A surface that mixes flexible, oily methionines with charged side chains and glycine-bearing loops is an awkward thing to hold, because a binder must cover its nonpolar parts without leaving its polar groups unpaired. That is the problem on this target, a Parcubacteria group sequence annotated as a Plasmodium falciparum erythrocyte membrane protein-1 N-terminal segment domain-containing protein.

The target sequence is: MGMFKNFLLRQTLKAKMKGVPEAEREKMLAMMEKNPEFFKKIGEEVQKKVKAGQGEMAATMVVMREHQAELQKLMKE

The starting antibody Fv is: VH: QVQLQQSGPRLVRPSQTLSLTCAISGDSISSRYSPWSWIRQSPSRGLEWLGRTYGKNPGRNDYAVSVKSRITVNPDTSRNQFTLQLNSVTPEDTALYYCARGGSRSNDDVFEYWGQGTLVTVSS VL: QSALTQPASVSGSPGQSITISCTGTSSDIFFLNFVTWYQQHPDKAPKVLLYYPDNRASGVSSRFSGSKSGNTASLTISGLQAEDQADYHCSSVTPDLVEVFGGGTKLTVL

Backbone model:
Amino acid sequence: MGMFKNFLLRQTLKAKMKGVPEAEREKMLAMMEKNPEFFKKIGEEVQKKVKAGQGEMAATMVVMREHQAELQKLMKE
Amino acid sequence: QVQLQQSGPRLVRPSQTLSLTCAISGDSISSRYSPWSWIRQSPSRGLEWLGRTYGKNPGRNDYAVSVKSRITVNPDTSRNQFTLQLNSVTPEDTALYYCARGGSRSNDDVFEYWGQGTLVTVSS
Amino acid sequence: QSALTQPASVSGSPGQSITISCTGTSSDIFFLNFVTWYQQHPDKAPKVLLYYPDNRASGVSSRFSGSKSGNTASLTISGLQAEDQADYHCSSVTPDLVEVFGGGTKLTVL
């Protein structure tokens, strides 16, 4: 069960993060797997801004800035 | 089929206001997900983004720090165009000015469509 | 003043591969994940090649590829051709939605 979910998520990240080294993609995957509620919250905040009319990339960047301290902490783990 | 056609004066005197217009065909200025930008290019500074407007949300304009005190970008939905006003110009504002539209919803910061460019000289 | 630094020029011979670097100084850990590359021929507006960093714009040859590692994004052109001689610009966007460009790189095909 977890192996199949990890495989699908890895393939999604590989498609979405083309040109990013595998080590960096694996770090992102591990961070998302260890912190599912945090990344669910980020996704919900982005969706809220998109529904309010903001572009998807602009919304993502704003939300990431609002959580940058926590993201930097998680990236060190 | 999106086309951006620029117009405006090519010579402006120091201390005056530079005004340029970008007319849009094949799209609408009020598109929610496509921001409309002005970018300039000079030999000394390269490409420099100046600012953008969002047709439905004009109060959400973003401007580069370097020009923020002097710039206004205005949409005109009735004429399907947007304008650049840059106040108090100096010779350092001499550049090739482009208007541009951002990409789709997923890459709205990527400049996919560009006007033809307008070389503006600021000189006495 | 640019948060993105490019070499002023690079050169290569037809058939070779070349790489153009774009180095960032932003504290945003995702800054170079949002890099975009533009090609500009003389007297033409820039044309988007790649974004984020290896998404290829429509009609762009697979000879162009993008990557990033740490604080450096790279544009690689394989099978160099005469028409690749142009200026190349990297760009990204800050979390405050400010667009930034590198200083540009002139590619000469020898």
């Amino acid at each position: 069960m977890g192996m199949f979910k990890n495989f699908l998520l890895r393939q999604t990240l590989k498609a979405k993060m083309k040109g990013v080294p595998e080590a960096e993609r694996e770090k992102m995957l591990a961070m998302m797997e260890k912190n599912p509620e945090f990344f669910k919250k980020i996704g919900e905040e982005v969706q809220k801004k998109v529904k309010a009319g903001q572009g998807e990339m602009a919304a993502t960047m704003v939300v990431m800035r609002e959580h940058q301290a926590e993201l930097q902490k998680l990236m060190k783990e | 089929q999106v086309q951006l056609q620029q117009s405006g004066p090519r010579l402006v005197r120091p201390s005056q206001t530079l005004s340029l217009t970008c007319a849009i065909s094949g799209d609408s200025i009020s598109s929610r997900y496509s921001p409309w930008s002005w970018i300039r290019q000079s030999p000394s500074r390269g490409l420099e983004w100046l600012g953008r407007t969002y047709g439905k949300n004009p109060g959400r304009n973003d401007y580069a720090v370097s020009v923020k005190s002097r710039i206004t970008v205005n949409p005109d939905t009735s004429r399907n165009q947007f304008t650049l006003q840059l106040n108090s110009v100096t010779p350092e504002d001499t550049a090739l000015y482009y208007c541009a539209r951002g990409g789709s919803r997923s890459n709205d910061d990527v400049f996919e469509y560009w006007g033809q460019g307008t070389l503006v000289t600021v000189s006495s | 003043q640019s948060a993105l630094t490019q070499p002023a020029s690079v050169s290569g011979s037809p058939g070779q591969s070349i790489t153009i670097s774009c180095t960032g100084t932003s504290s945003d850990i995702f800054f170079l994940n949002f890099v975009t590359w533009y090609q500009q021929h003389p007297d033409k507006a820039p044309k988007v090649l790649l974004y984020y960093p290896d998404n290829r714009a429509s009609g762009v040859s697979s000879r162009f590829s993008g990557s990033k590692s740490g604080n450096t994004a790279s544009l690689t052109i394989s099978g160099l051709q005469a028409e690749d001689q142009a200026d190349y610009h990297c760009s990204s966007v800050t979390p405050d939605l400010v667009e930034v460009f590198g200083g540009g790189t002139k590619l000469t095909v020898l």

Every structure and outcome here comes from a computer prediction, and no binding has been measured. Binder residues carry H: or L: for the heavy or light chain, target residues have no prefix, and numbering is sequential along each chain. Each design is made from, and compared with, the best one so far, called the template.

The starting Fv has no reliable placement on the target, so its contacts are unknown. Does L:Ser27Asn, in CDR-L1, improve, impair or maintain binding? It likely maintains it. Trading one small polar side chain for another leaves the placement unresolved, and the template stays.

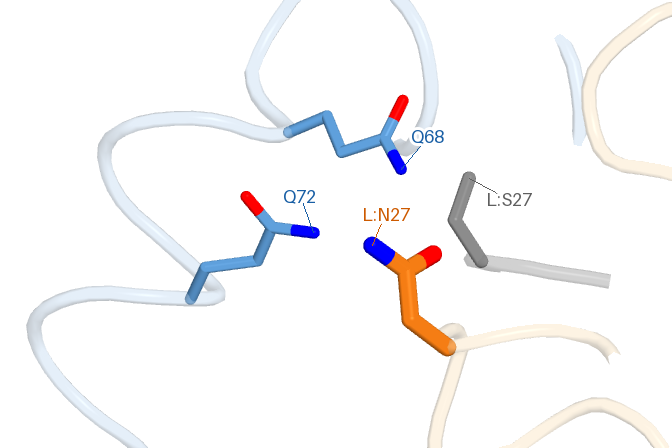
L:Ser27Asn is shown with Gln68 and Gln72, with the old side chain gray, the new one orange and the target residues blue. Only one of the repeated predictions is pictured each time, with dashes for its possible hydrogen bonds; the text counts only contacts that most of the models share.

What is the predicted effect of H:Ser106Thr, in CDR-H3? Neutral. Threonine keeps the hydroxyl and adds a methyl group, but the Fv still finds no definite position. Serine is retained.

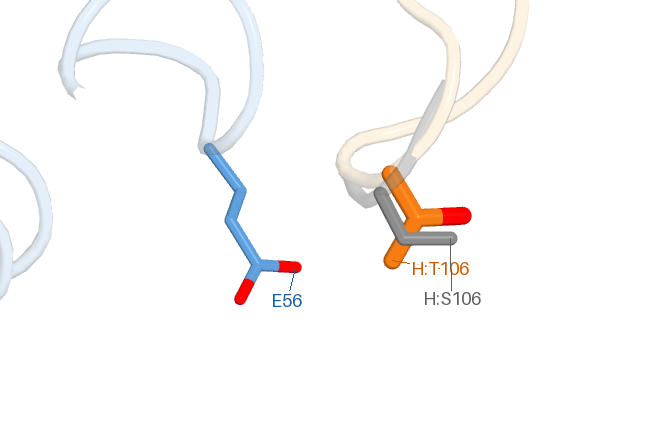
H:Ser106Thr is shown beside target Glu56.

Is L:Ile29Tyr, in CDR-L1, expected to weaken or strengthen the grip? It is expected to weaken it, and is dropped. The larger ring may fit the loop poorly, though there are no trustworthy contacts to confirm this.

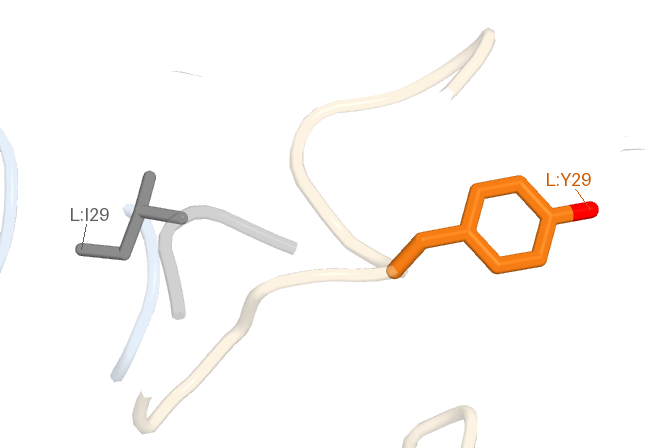
L:Ile29Tyr is shown with the old binder laid onto the new pose and no target residue near enough to draw.

Does H:Arg32Gly/L:Asp54His, which removes charged residues from CDR-H1 and CDR-L2, improve, impair or maintain binding? It likely impairs it. With the complex still uncertain, the loss cannot be assigned to either replacement, and neither is kept.

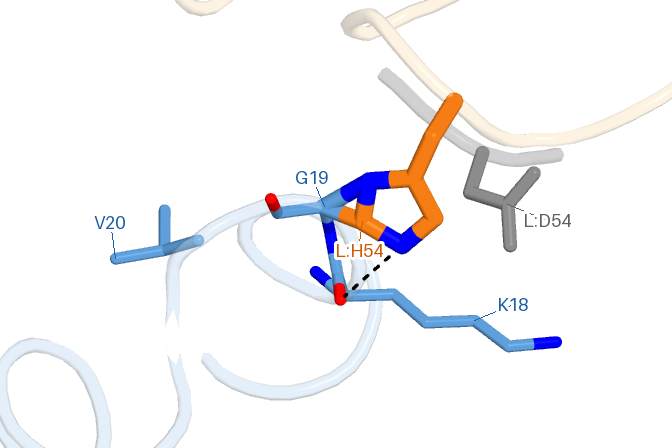
L:Asp54His is shown with target Lys18, Gly19 and Val20.

What is the computed effect of L:Phe34Tyr, which adds a hydroxyl to a CDR-L1 ring? Neutral. This design can be placed, with the tyrosine against Met57 and Met61. Aromatic rings generally suit methionine, but the contact brings no clear advantage, so phenylalanine stays.

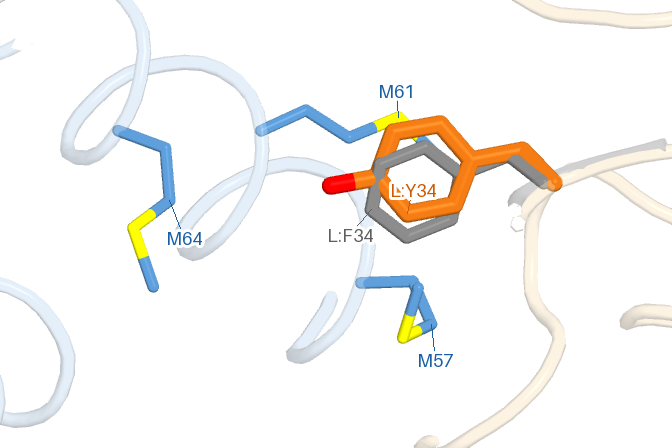
L:Phe34Tyr is shown with target Met57, Met61 and Met64.

The template's own contacts remain unknown. Would H:Lys56Tyr, in CDR-H2, weaken or strengthen its grip? It greatly strengthens the predicted grip, and this design becomes the template. The tyrosine lies against Gly53 and Gln54 in a target loop. Glycine leaves the backbone exposed, and a flat ring probably covers it better than a flexible, charged lysine does.

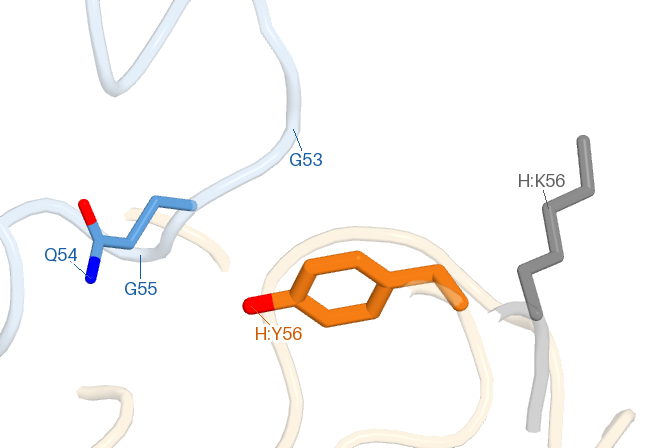
H:Lys56Tyr is shown with target Gly53, Gln54 and Gly55.

L:Tyr52His changes a CDR-L2 residue that rests on Met57. Does it improve, impair or maintain binding? It likely improves it, and joins the template. Histidine keeps the Met57 contact, while elsewhere H:Arg32 gains a hydrogen bond to the Val50 backbone. The smaller ring may let the whole Fv settle a little differently.

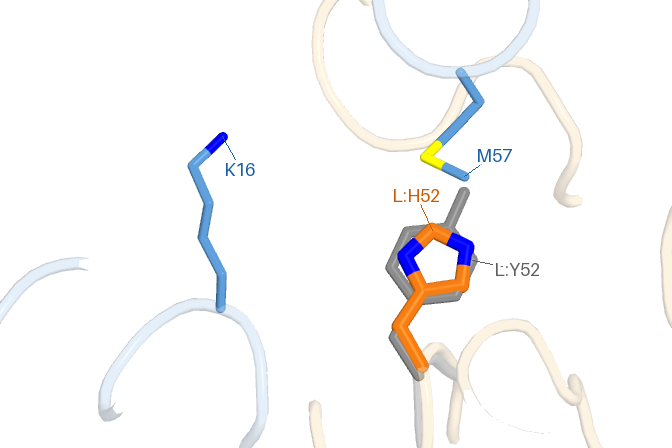
L:Tyr52His is shown with target Lys16 and Met57.

H:Arg60Ile/L:Asp54Tyr replaces a CDR-H2 arginine that grazes Gln54 and an aspartate that lies against Lys18, their backbones hydrogen-bonded. What is the predicted effect on binding? Strongly negative. The Fv loses its reliable placement, and both replacements are discarded. Either could be responsible, since even an arginine with little target contact may support its own loop.

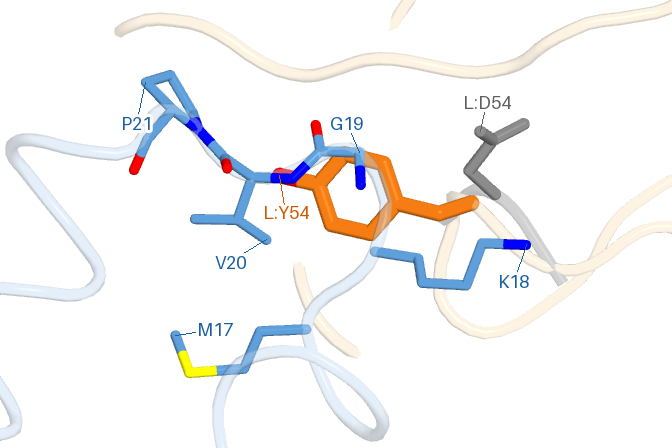
L:Asp54Tyr is laid onto the earlier design's pose, beside the target stretch from Met17 to Pro21.

H:Asp109Leu/L:Asp54Tyr pairs the same replacement beside Lys18 with one at a CDR-H3 aspartate touching Met57. Does the grip weaken or strengthen? Neither: the modelled grip is essentially unchanged, and the template stays.

The leucine touches Met57 and Ala58. The tyrosine leaves Lys18 for Gly19, Val20 and Pro21, and hydrogen-bonds to Glu24. L:Ile29 gains Leu71 and L:Pro95 gains Arg65, but L:Phe30 loses Met75 and L:Pro53 loses Gly19 and Val20, so gains and losses may cancel. Because L:Tyr54 is tolerated here, H:Arg60Ile becomes the likelier cause of the previous loss.

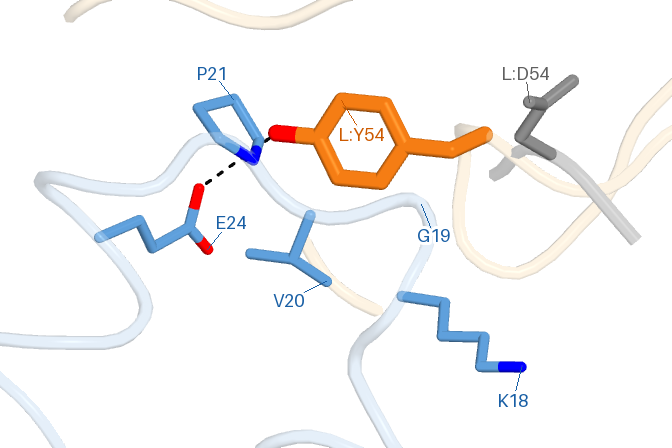
L:Asp54Tyr is shown with target Lys18, Gly19, Val20, Pro21 and Glu24.

H:Asp108Asn alters a CDR-H3 residue that sits against Gly55 and Met57 and hydrogen-bonds to the backbone of Glu56, Met57 and Ala58. Does it improve, impair or maintain binding? It likely impairs it severely. No dependable complex remains, and aspartate is kept.

Glu56, Met57 and Ala58 begin a helix, where backbone NH groups lack their usual partners and carry partial positive charge. A carboxylate can cap several at once. Asparagine is nearly the same size, but it has no charge and exchanges an acceptor oxygen for a donor group, which probably breaks the cap.

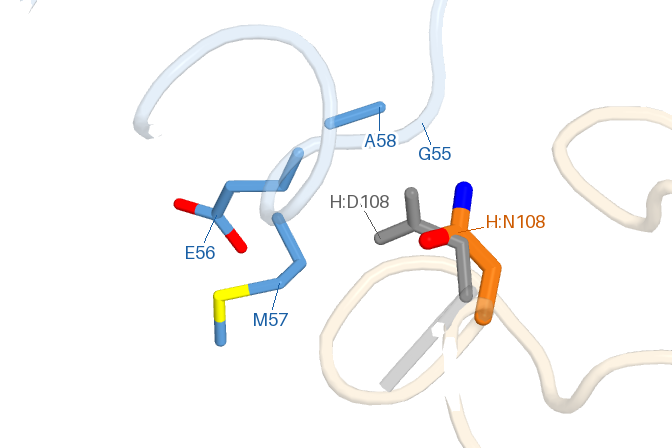
H:Asp108Asn is shown with target Gly55, Glu56, Met57 and Ala58.

H:Asp109Leu/L:Ile29Leu replaces the aspartate on Met57 and an isoleucine on Met75. What is the predicted effect? Positive. Both replacements enter the template.

H:Leu109 again touches Met57 and Ala58, while L:Leu29 has no stable target contact and H:Arg32 loses its bond to Val50. Putting a hydrocarbon in place of a charge beside two nonpolar residues is a plausible source of the gain. Neither replacement is tested alone, however, so the credit belongs to the pair.

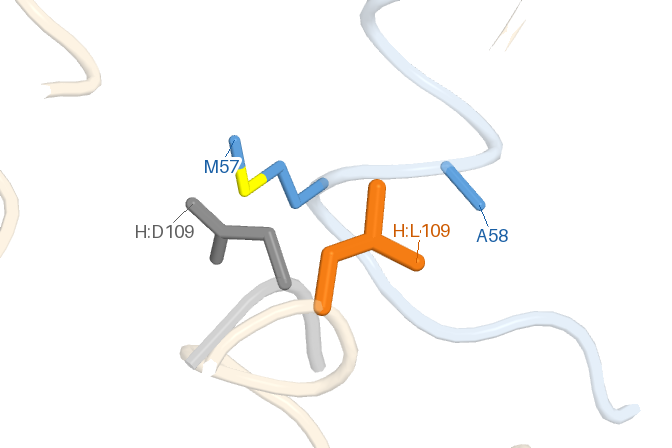
H:Asp109Leu is shown with target Met57 and Ala58.

H:Tyr56Phe/H:Ser106Tyr changes the ring on Gly53 and a serine that only brushes Glu56. Should the grip weaken or strengthen? It is predicted to do neither, so the pair is not adopted. Phenylalanine still covers Gly53, the new tyrosine skims Glu56 and Met57, and H:Tyr33 picks up Gln54. This suggests that the ring of H:Tyr56 matters more than its hydroxyl.

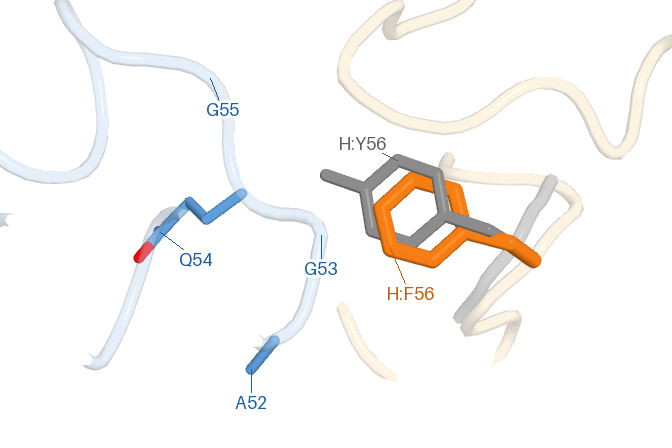
H:Tyr56Phe is shown with target Ala52, Gly53, Gln54 and Gly55.

H:Leu109Ile/L:Leu97Ile replaces two leucines with their isomer, the first touching Met57 and Ala58, and the second, in CDR-L3, touching Ala58, Met61 and Val62. Is binding improved, impaired or maintained? It is likely much impaired, and the leucines stay.

Both isoleucines lose Ala58 while keeping their other partners. Isoleucine branches nearer the backbone, so although similarly oily, it probably cannot fill the same space over this small residue. How the loss divides between the two positions is unknown.

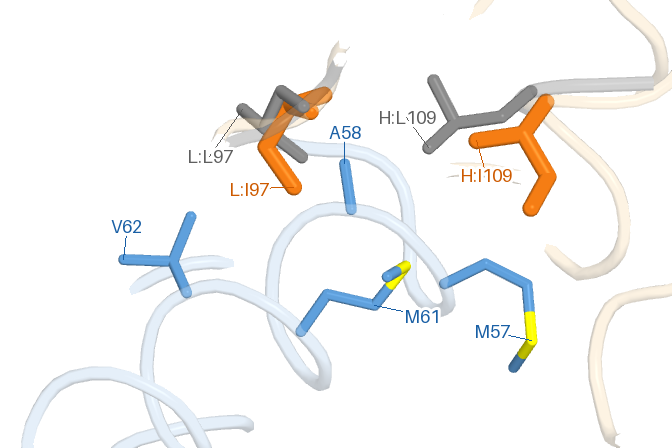
H:Leu109Ile/L:Leu97Ile is shown with target Met57, Ala58, Met61 and Val62.

L:Asp54Tyr/L:Pro95Tyr puts rings in place of the aspartate on Lys18 and a CDR-L3 proline on Arg65. What is the computed effect on binding? Neutral, and the template is unchanged.

L:Tyr54 spans Gly19 to Pro21 and hydrogen-bonds to Glu24, while L:Tyr95 meets Met61, Met64, Arg65 and Gln68. L:Leu29 reaches Leu71 and Gln72, and L:Asn33 bonds to Glu24. However, the backbone bonds to Lys18 and from L:Lys68 to Gly19 disappear, as does the contact of L:Pro53 with Gly19 and Val20. The new contacts may only repay what is lost along this loop.

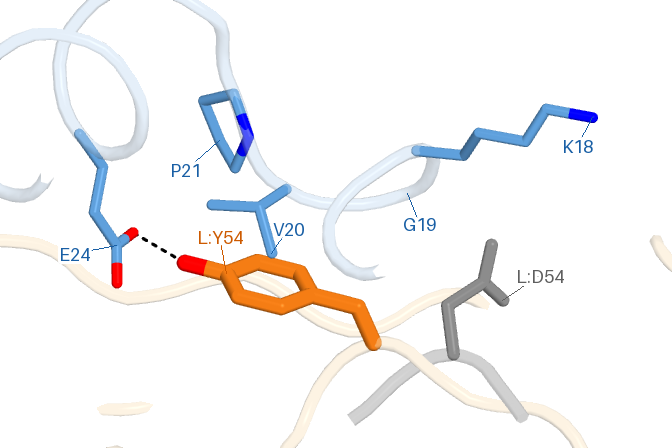
L:Asp54Tyr is shown beside target Lys18 through Pro21 and Glu24.

H:Ser106Asp adds a negative charge where serine lightly touches Glu56. Does that weaken or strengthen the grip? Neither: the predicted grip is about the same, and serine stays. Aspartate makes equally faint contact with Glu56, and surrounding water may screen the like charges.

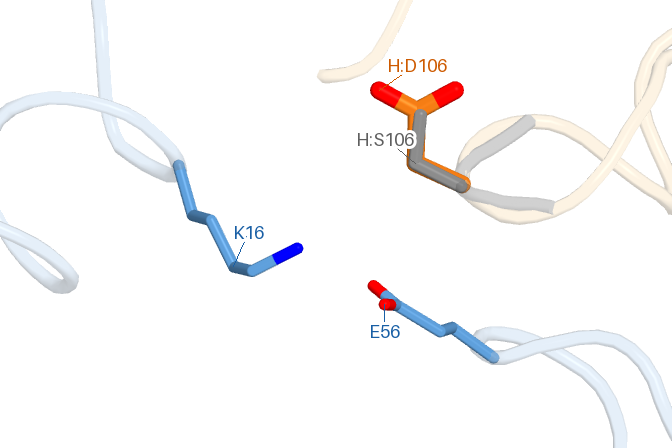
H:Ser106Asp is shown with target Lys16 and Glu56.

H:Tyr33Arg/H:Asp108Trp replaces a CDR-H1 tyrosine, which covers Gly53 and Gly55 and shares a backbone hydrogen bond with Gly53, and the aspartate bonded to the backbone from Glu56 to Ala58. Does the pair improve, impair or maintain binding? It likely impairs it greatly, and is set aside. The Fv can no longer be placed reliably. Tryptophan cannot reproduce the carboxylate cap, which could be explanation enough given the asparagine result, so the separate cost of H:Tyr33Arg is unknown.

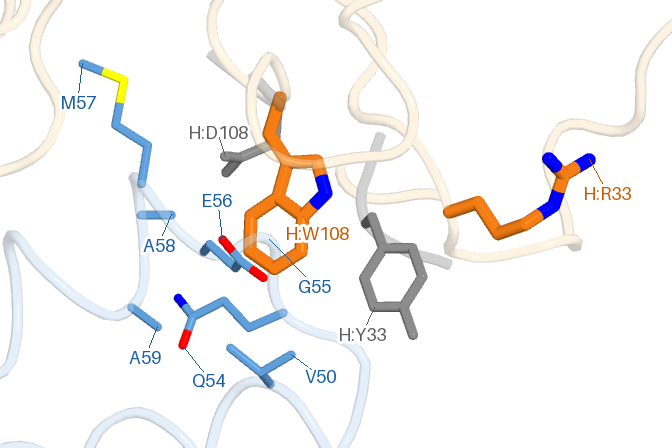
H:Tyr33Arg/H:Asp108Trp is laid onto the earlier design's pose, with target Val50 and Gln54 through Ala59.

The best design overall carries H:Lys56Tyr/H:Asp109Leu/L:Ile29Leu/L:Tyr52His. It is predicted to bind far better than the start, with moderate confidence in the modelled interface.

Its sequence is: VH: QVQLQQSGPRLVRPSQTLSLTCAISGDSISSRYSPWSWIRQSPSRGLEWLGRTYGYNPGRNDYAVSVKSRITVNPDTSRNQFTLQLNSVTPEDTALYYCARGGSRSNDLVFEYWGQGTLVTVSS VL: QSALTQPASVSGSPGQSITISCTGTSSDLFFLNFVTWYQQHPDKAPKVLLYHPDNRASGVSSRFSGSKSGNTASLTISGLQAEDQADYHCSSVTPDLVEVFGGGTKLTVL

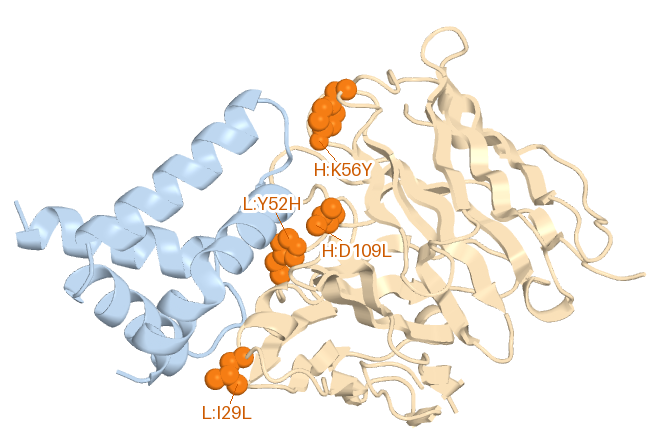
The final complex is shown with the target pale blue, the binder pale orange and the side chains that differ from the start as orange spheres.

What, then, does this target want? The predictions favor an aspartate, H:Asp108, capping the helix that starts at Glu56, and well-fitted nonpolar side chains along that helix. H:Leu109 and L:Leu97 meet over Ala58, and L:Phe34, L:Val93 and the compact ring of L:His52 gather around Met57. The Gly53 loop is covered by the aromatic residues H:Tyr33 and H:Tyr56, and phenylalanine appears acceptable for the latter.

Farther out, L:Phe30 meets Met28, Met64 and Met75, while L:Asp54 and L:Lys68 pair with the backbone of Lys18 and Gly19. Modelled salt bridges join H:Arg105 to Glu56, L:Lys68 to Glu24 and L:Asp96 to Arg65, though no replacement tests them directly.

The predictions favor keeping the cap's charge and the shape of the leucine pair, and less certainly keeping H:Arg60 and avoiding tyrosine in place of L:Leu29. They offer no clear reward for varying the peripheral H:Ser106, or for larger rings that gain contacts at the expense of backbone hydrogen bonds.